# Mutating a minibinder against a Thermosipho XRE regulator

The target was an XRE family transcriptional regulator from Thermosipho, or possibly one domain of it.

Target sequence: MTLRELREKKMLTQQQLAKLIGVTQRTISAYEIGQAKPSLDVAIRLAKALGVSVEDVFEAWVEGKSSQSPSE

Starting binder sequence: MESLLSEILKALIKLVRMLESGELSPEEADEIMRELEDTKEKFIREIDNGDGSDEDRDKIDFIADWYEDVEKLLEEAKASS

Computed backbone of the complex, before any changes:
């Protein structure tokens, strides 16, 4: 399950998730397409907001990177 | 292979939580990090011997980045004490 799918399962927009964890919407978009890697601290906050473990966030990021092409 | 990566990841998360709560000293965390590094190195050697994929290497690189994040936290904690 990708990071985007986890967010959508919680019915959160990118902007709503960004607000919850203290980053920008652009940063959430970058994480979802694998263009940026969340730090451990950010990953912990993502896991809490999405109701999953940090391990789930790690696997979701890896899956999203391999299943989506970066815009560039 | 995934269970080993999962164990390393869980240990790193636990270390950060215990450092932040004050349950673990930076010195105790260093000892645990050294043991995790040995485990990580064994895993990398297994992959280099031909059983790993490019995706497995990406996972190791990601975990190595988080390992460095924890090392920075430990260095900052030592400098503050």
């Amino acid at each position: 399950m990708t990071l985007r799918e986890l967010r959508e399962k919680k019915m959160l927009t990118q902007q709503q998730l960004a607000k919850l964890i203290g980053v920008t919407q652009r940063t959430i978009s970058a994480y979802e397409i694998g263009q940026a890697k969340p730090s451990l601290d950010v990953a912990i906050r993502l896991a809490k907001a999405l109701g999953v473990s940090v391990e789930d966030v790690f696997e979701a990021w890896v899956e999203g990177k391999s299943s989506q092409s970066p815009s560039e | 292979m995934e269970s080993l990566l999962s164990e390393i990841l869980k240990a790193l998360i636990k270390l950060v939580r215990m450092l932040e709560s004050g349950e673990l000293s930076p010195e105790e965390a260093d000892e645990i990090m050294r043991e995790l590094e040995d485990t990580k190195e064994k895993f990398i050697r297994e992959i280099d011997n031909g059983d790993g994929s490019d995706e497995d290497r990406d996972k190791i690189d990601f975990i190595a980045d988080w390992y460095e994040d924890v090392e920075k936290l430990l260095e900052e904690a030592k400098a503050s004490s």

All structures and binding outcomes described here were computed predictions, not measurements.

## Helix 1 and the surface around target E55

The first trial made the mutation S6T in the binder's helix 1, where S6 hydrogen-bonded to target E55. Per the model, S6T probably left recognition of the target intact. Threonine made no steady target contact, suggesting that the bond contributed little. The starting design remained the reference, meaning the best design so far.

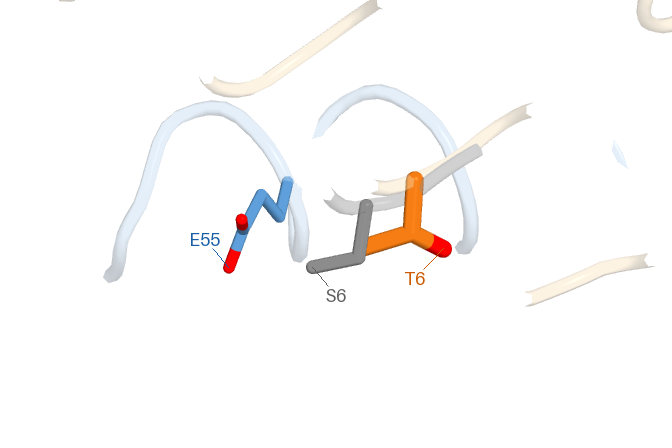
S6T beside target E55, with the old side chain in gray, the new one in orange and the target in blue. Only one of the repeated predictions is pictured each time, with dashes for its possible hydrogen bonds; the text goes by what most predictions agree on, which may be fewer bonds.

Trial 2 tested L9I, at a helix 1 leucine that rested against target F58. The mutation greatly helped predicted binding and entered the reference. I9 touched target V54, E55 and F58, while binder I13 gained contact with target I44. Isoleucine has leucine's size but branches closer to the backbone, so the gain probably came from shape.

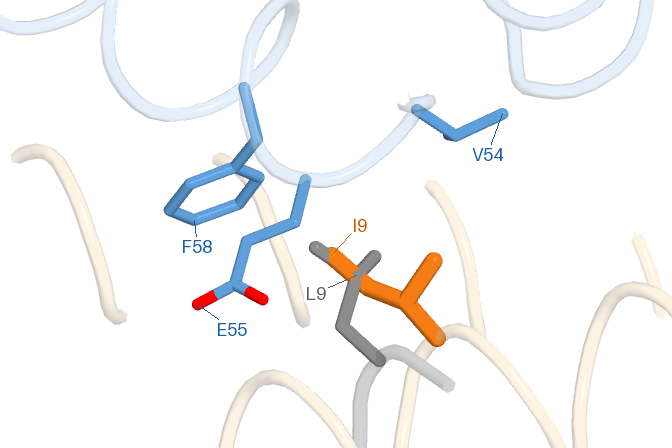
L9I with target V54, E55 and F58.

Trial 3 combined L5I, S6F, I9W and E55A. Binder L5 had touched target F58, S6 and I9 had met the patch around target E55, and the binder's own E55, in helix 3, had touched target V62. The set amounted to a large downgrade to predicted binding and was dropped. The binder could not be placed reliably. The bulky aromatics may have crowded helix 1, but no mutation was isolated.

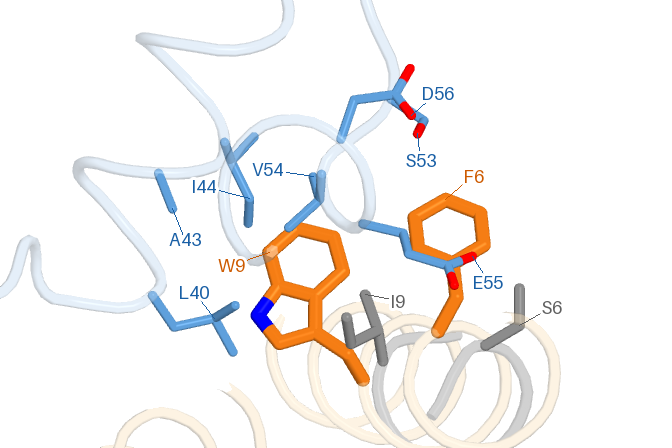
I9W and S6F laid onto the reference pose, near target L40, I44, V54 and E55.

## Helix 3 along the target's C-terminal helix

Trial 4 introduced K59R, where the binder's lysine lay against target F58 and V62. Predicted binding after K59R was stronger, and this variant became the reference. Arginine kept those contacts and added a salt bridge to target E59, while binder E55 reached target S66. Its long side chain probably allowed both nonpolar packing and charge pairing.

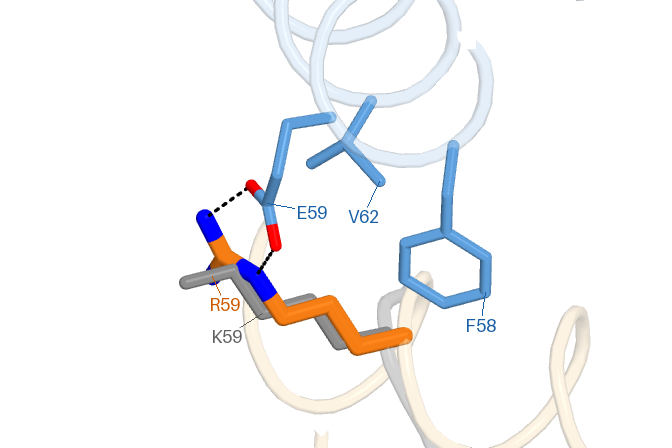
K59R with target F58, E59 and V62.

Trial 5 made D58L, F62L, I63L and A64Q. D58 had formed a salt bridge with target K65, F62 had touched target K37, P38, F58 and W61, I63 had met target F58, and A64 had no steady partner. For this binder, modelled association was favored over the reference, and all four mutations were carried forward.

L58 spread across target W61, V62, K65 and S66. L62 lost target P38, L63 stayed on target F58, and Q64 remained unengaged. Binder D61 gained a salt bridge to target K37, and binder E20 no longer sat near the like-charged target D41. Broader packing and better charge pairing may both have helped, though no single mutation could be credited.

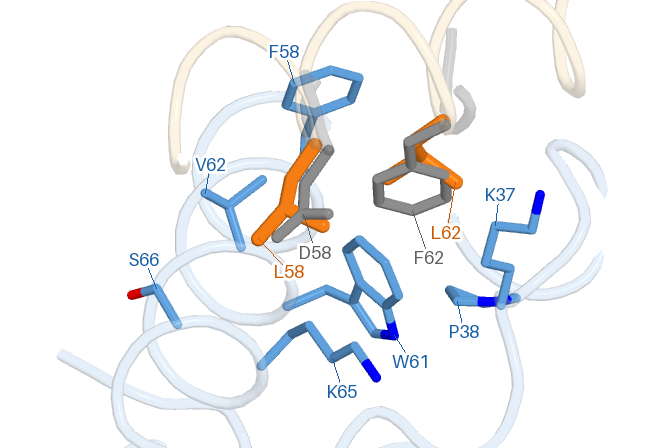
F62L and D58L with target K37, P38, F58, W61, V62, K65 and S66.

## The region near target L40 and the flanks of the site

Trial 6 tested V16H in helix 1, where valine only grazed target L40. Per the model, V16H probably impaired recognition, and it was set aside. Histidine contacted target L40 and I44 and hydrogen-bonded to target D41. However, binder I9 lost target V54, and binder E20 again approached target D41. Accommodating the ring may have cost more than its contacts returned.

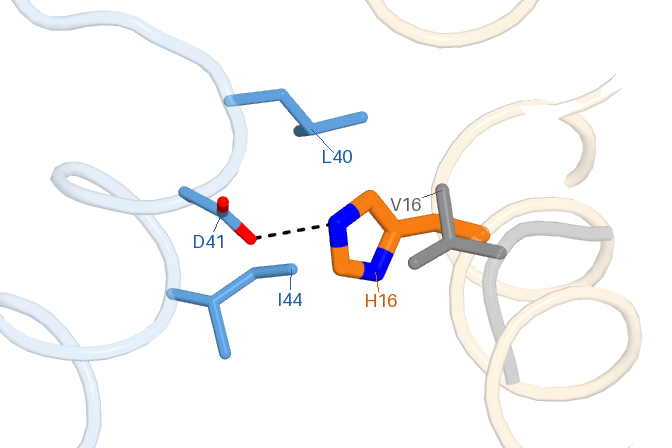
V16H with target L40, D41 and I44.

Trial 7 combined L12F, E55Q, L58M and D61S. L12 had brushed target L40, binder E55 and L58 had shared target V62 and S66, and D61 had paired with target K37. When evaluated, the combination hurt predicted binding and was not kept. Q55 hydrogen-bonded to target S66, but M58 lost target W61 and V62, and S61 offered target K37 a hydrogen bond in place of a salt bridge. Either loss could have mattered.

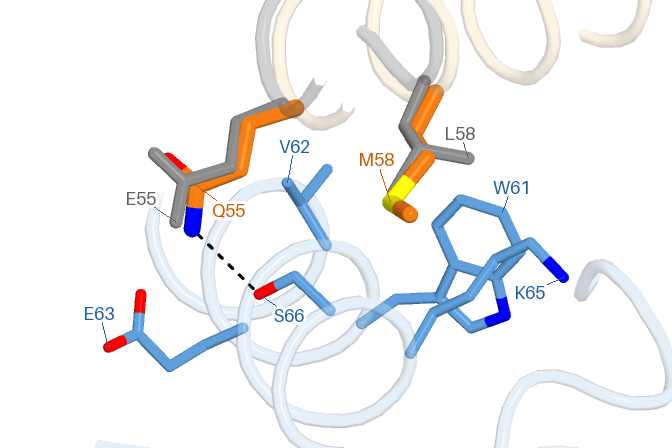
L58M and E55Q with target W61, V62, K65 and S66.

Trial 8 made R17H at a helix 1 position with no lasting target contact. It was best regarded as neutral for predicted binding, and the reference stood. Histidine did not engage the target either, which probably explained the tolerance.

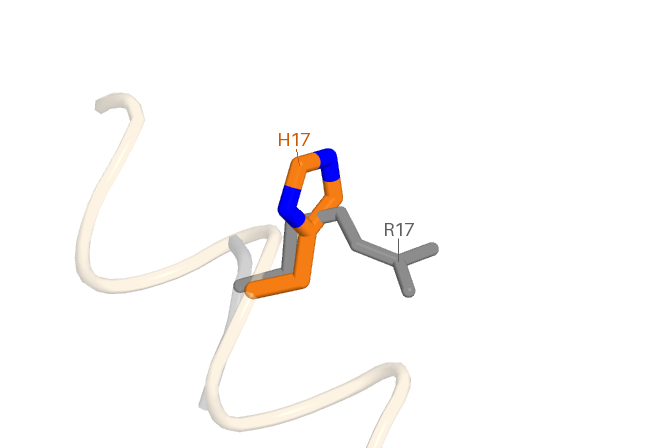
R17H, with no target residue close enough to draw.

Trial 9 introduced D69E in helix 3, where aspartate touched target S39 and hydrogen-bonded to the backbone of target L40. Computed binding afterward was about the same, so D69 stayed. Glutamate bonded to the backbone of both target L40 and D41. The cost of ordering a longer side chain may have offset the added bond.

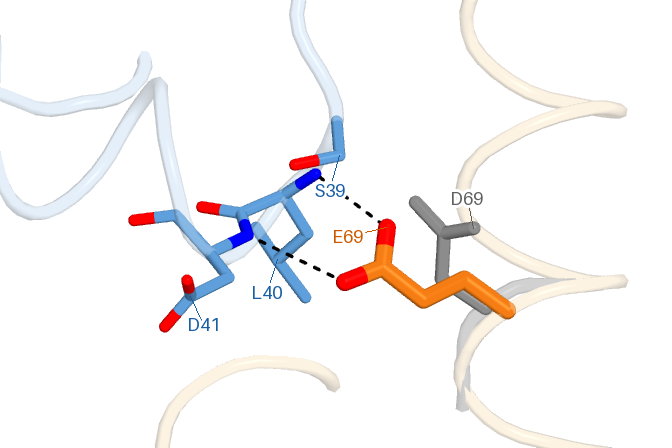
D69E with target S39, L40 and D41.

Trial 10 joined K10M and E55K with L12F and D69E. K10 had touched target E55, binder E55 had met target V62 and S66, and L12 and D69 had bordered target L40. For this binder, predicted association was disfavored relative to the reference, which was retained. M10 left the target and binder R59 lost its packing against target E59, although K55 formed a salt bridge with target E63. D69E had been neutral alone, so suspicion fell on the other mutations.

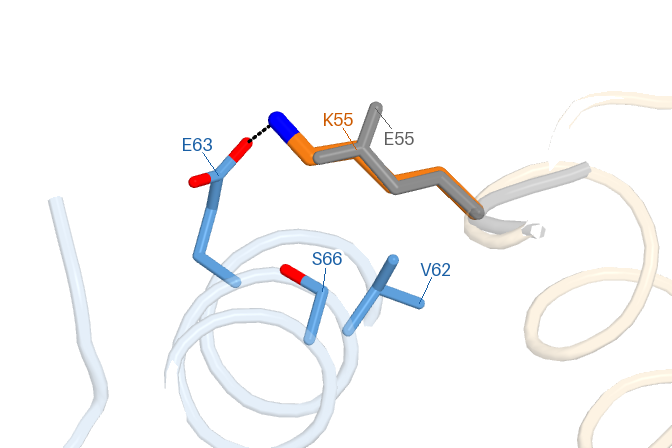
E55K with target V62, E63 and S66.

## The surface from target P38 to F58 and V62

Trial 11 made S6V, K10G, V16E and L62Y. S6 and K10 had contacted target E55, V16 had skimmed target L40, and L62 had lain against target K37, F58 and W61. Per the model, the set probably impaired recognition severely, and it was discarded.

Y62 hydrogen-bonded to the backbone of target P38, but binder L58 lost target W61, and binder E16 and E20 both sat near the acidic target D41. Charge repulsion and a helix-weakening glycine were plausible causes that this trial could not separate.

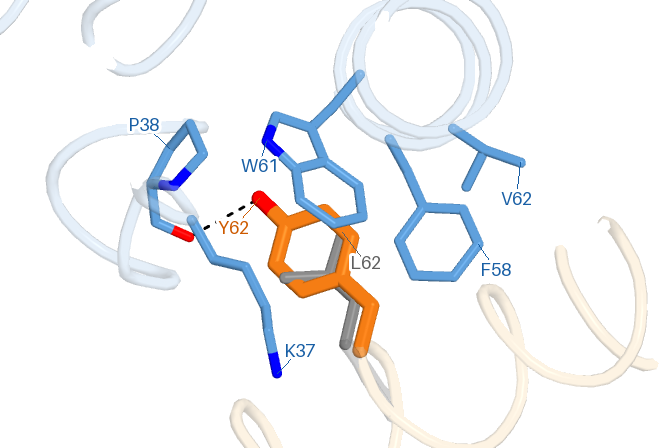
L62Y with target K37, P38, F58, W61 and V62.

Trial 12 tested W66S. This helix 3 tryptophan hydrogen-bonded to the backbone of target P38 and covered target S39, L40, A43, V54 and F58. On evaluation, the mutation badly hurt predicted binding, so W66 stayed. Serine touched only target L40, and binder L5 and R59 both lost target F58. The large ring apparently filled a hydrophobic hollow and helped seat other parts of the binder.

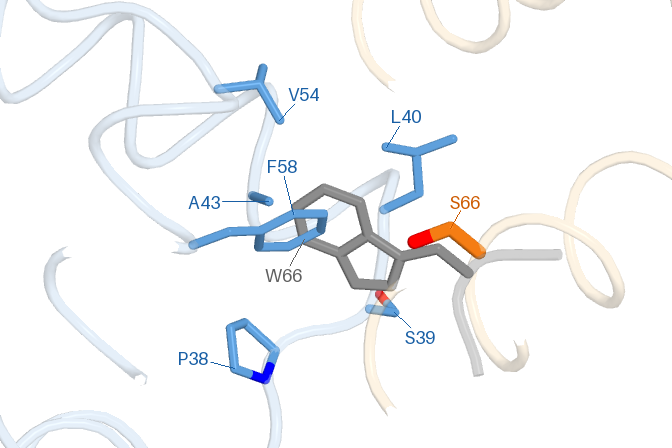
W66S with target P38, S39, L40, A43, V54 and F58.

Trial 13 made E55K alone, at the binder glutamate that rested on target V62 and S66. It counted as a downgrade to modelled binding and was not adopted. Lysine kept those contacts and added a salt bridge to target E63, so the contacts did not explain the result. It did suggest that E55K had contributed to the decline in trial 10.

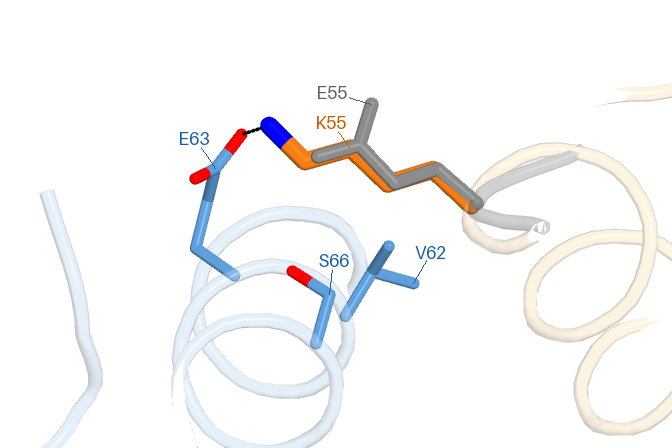
E55K on its own, beside target V62, E63 and S66.

Trial 14 introduced R59A, replacing the arginine that lay across target F58 and V62 and paired with target E59. Expected binding after R59A was weaker, and the reference held. Alanine retained only target F58, and binder L58 lost target W61. A methyl group was probably too short to replace the packing, and it offered no charge.

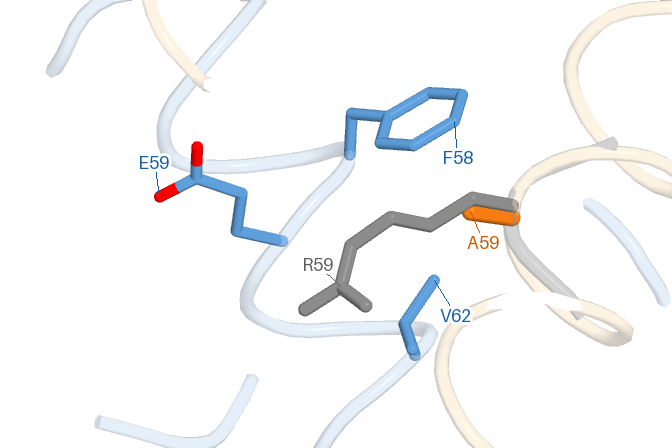
R59A with target F58, E59 and V62.

Trial 15 combined I9L, I47V, W66A and D69E. I9 and W66 had shared target V54 and F58, D69 had met target S39 and L40, and I47, in helix 2, had no steady target contact. This binder's predicted association was strongly disfavored relative to the reference, and it was dropped. L9 kept the partners of I9, but A66 reached only target L40. The resemblance to W66S implicated the missing ring, although reversing L9I may also have contributed.

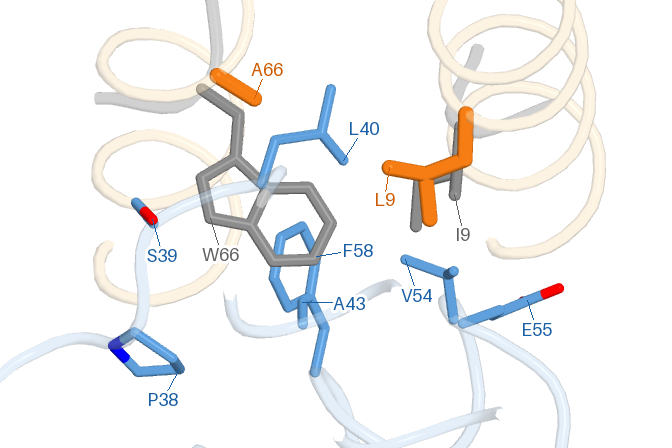
W66A and I9L with target P38, L40, A43, V54, E55 and F58.

## Target S39, F58 and their neighbors

Trial 16 tested D69S, at the aspartate that met target S39 and the backbone of target L40. Per the model, D69S probably impaired recognition, so it was left out. Serine lost the hydrogen bond and scarcely reached target L40. Since glutamate had been tolerated, the position seemed to need a carboxylate that could reach the exposed backbone amides at the start of this target helix.

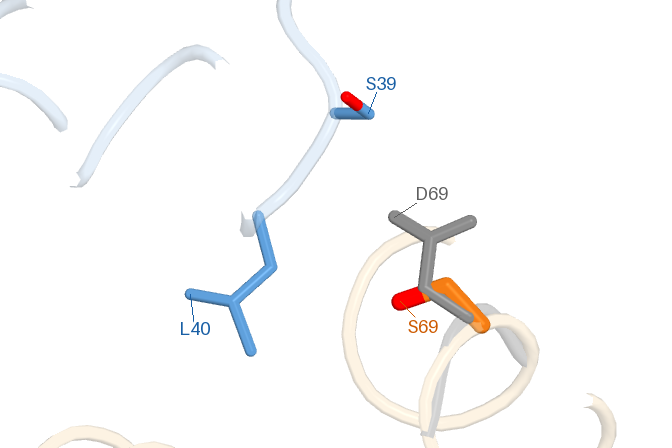
D69S with target S39 and L40.

Trial 17 made I9P, L12T, R59G and D61I. I9 had touched target V54, E55 and F58, L12 had grazed target L40, and R59 and D61 had formed salt bridges with target E59 and K37, respectively. The mutations greatly hurt computed binding and were rejected. No dependable arrangement of the complex emerged. Proline and glycine may have destabilized both contact helices, compounding the removal of charged partners.

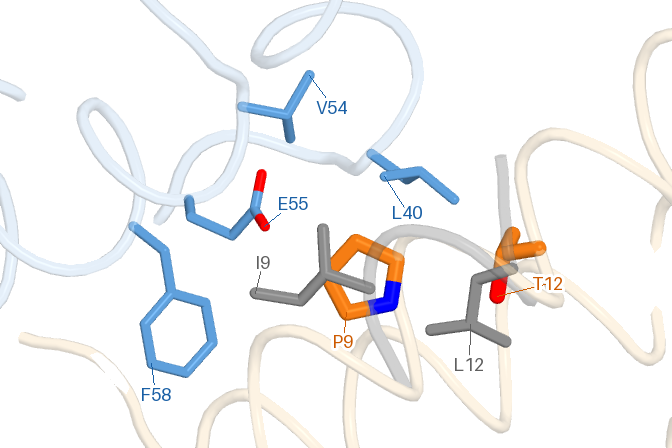
I9P and L12T laid onto the reference pose, near target L40, V54, E55 and F58.

Trial 18 introduced L63A, at a helix 3 leucine whose only target partner was F58. This proved a large downgrade to predicted binding, and L63 was kept. Alanine still touched target F58, but binder I9 lost target V54 and binder L58 lost target W61. Leucine's bulk probably supported the packing of both helices, a role its direct contact understated.

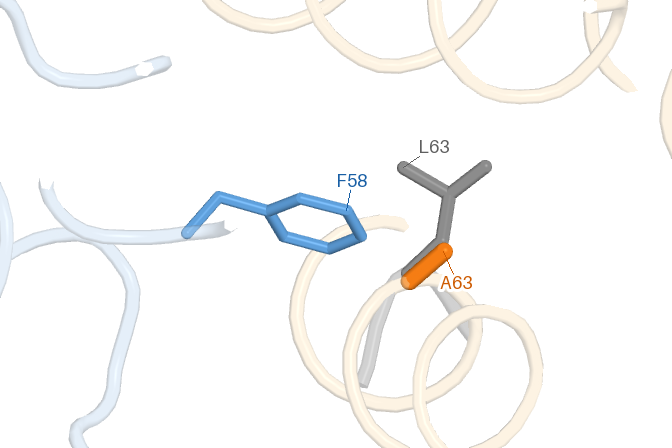
L63A with target F58.

Trial 19 tested R59Q, at the arginine spanning target F58, E59 and V62. Predicted binding after R59Q was weaker, leaving the reference unchanged. Glutamine still touched target F58 and V62 but made no salt bridge, and binder L58 lost target V62. Lysine, alanine and glutamine had all fallen short of arginine, probably because only arginine paired with target E59.

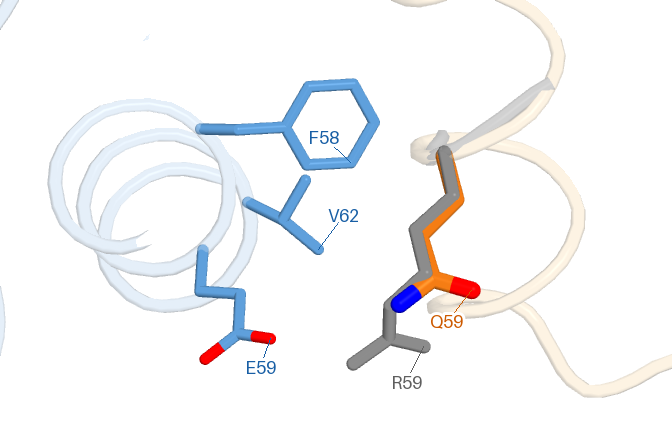
R59Q with target F58, E59 and V62.

## The whole interface

The best design came from trial 5 and carried L9I, D58L, K59R, F62L, I63L and A64Q. Its predicted binding was far better than that of the starting design, and its interface was modelled with confidence.

Final binder sequence: MESLLSEIIKALIKLVRMLESGELSPEEADEIMRELEDTKEKFIREIDNGDGSDEDRLRIDLLQDWYEDVEKLLEEAKASS

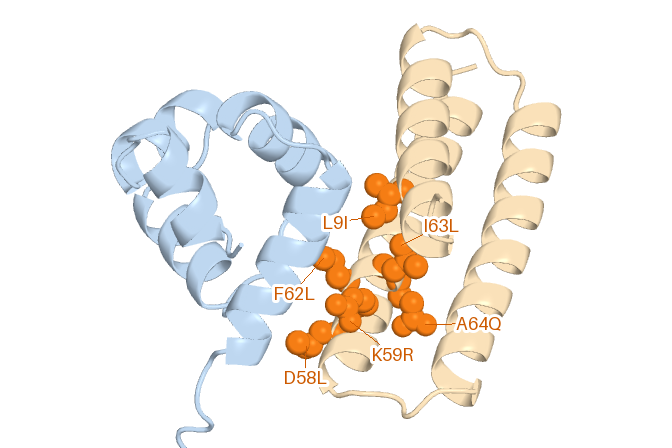
The final complex, with the target in pale blue, the binder in pale orange and the mutated side chains as orange spheres.

The predictions favored a hydrophobic center around target V54 and F58, built from tryptophan at binder position 66, isoleucine at 9 and a bulky aliphatic residue such as leucine at 63. Around it, they favored arginine at 59 to pair with target E59, and aspartate or glutamate at 69 to meet the backbone of target L40. Binder L58 and L62 against target W61, and binder D61 and D65 beside target K37, completed the interface, although none was tested alone.

The predictions disfavored small residues at binder positions 59, 63, 66 and 69, histidine at 16 and lysine at 55. With less certainty, the combined mutations argued against large aromatics at 6 and 9, added negative charge near target D41, and proline or glycine in the contact helices. A new hydrogen bond or salt bridge was not by itself enough to improve predicted binding.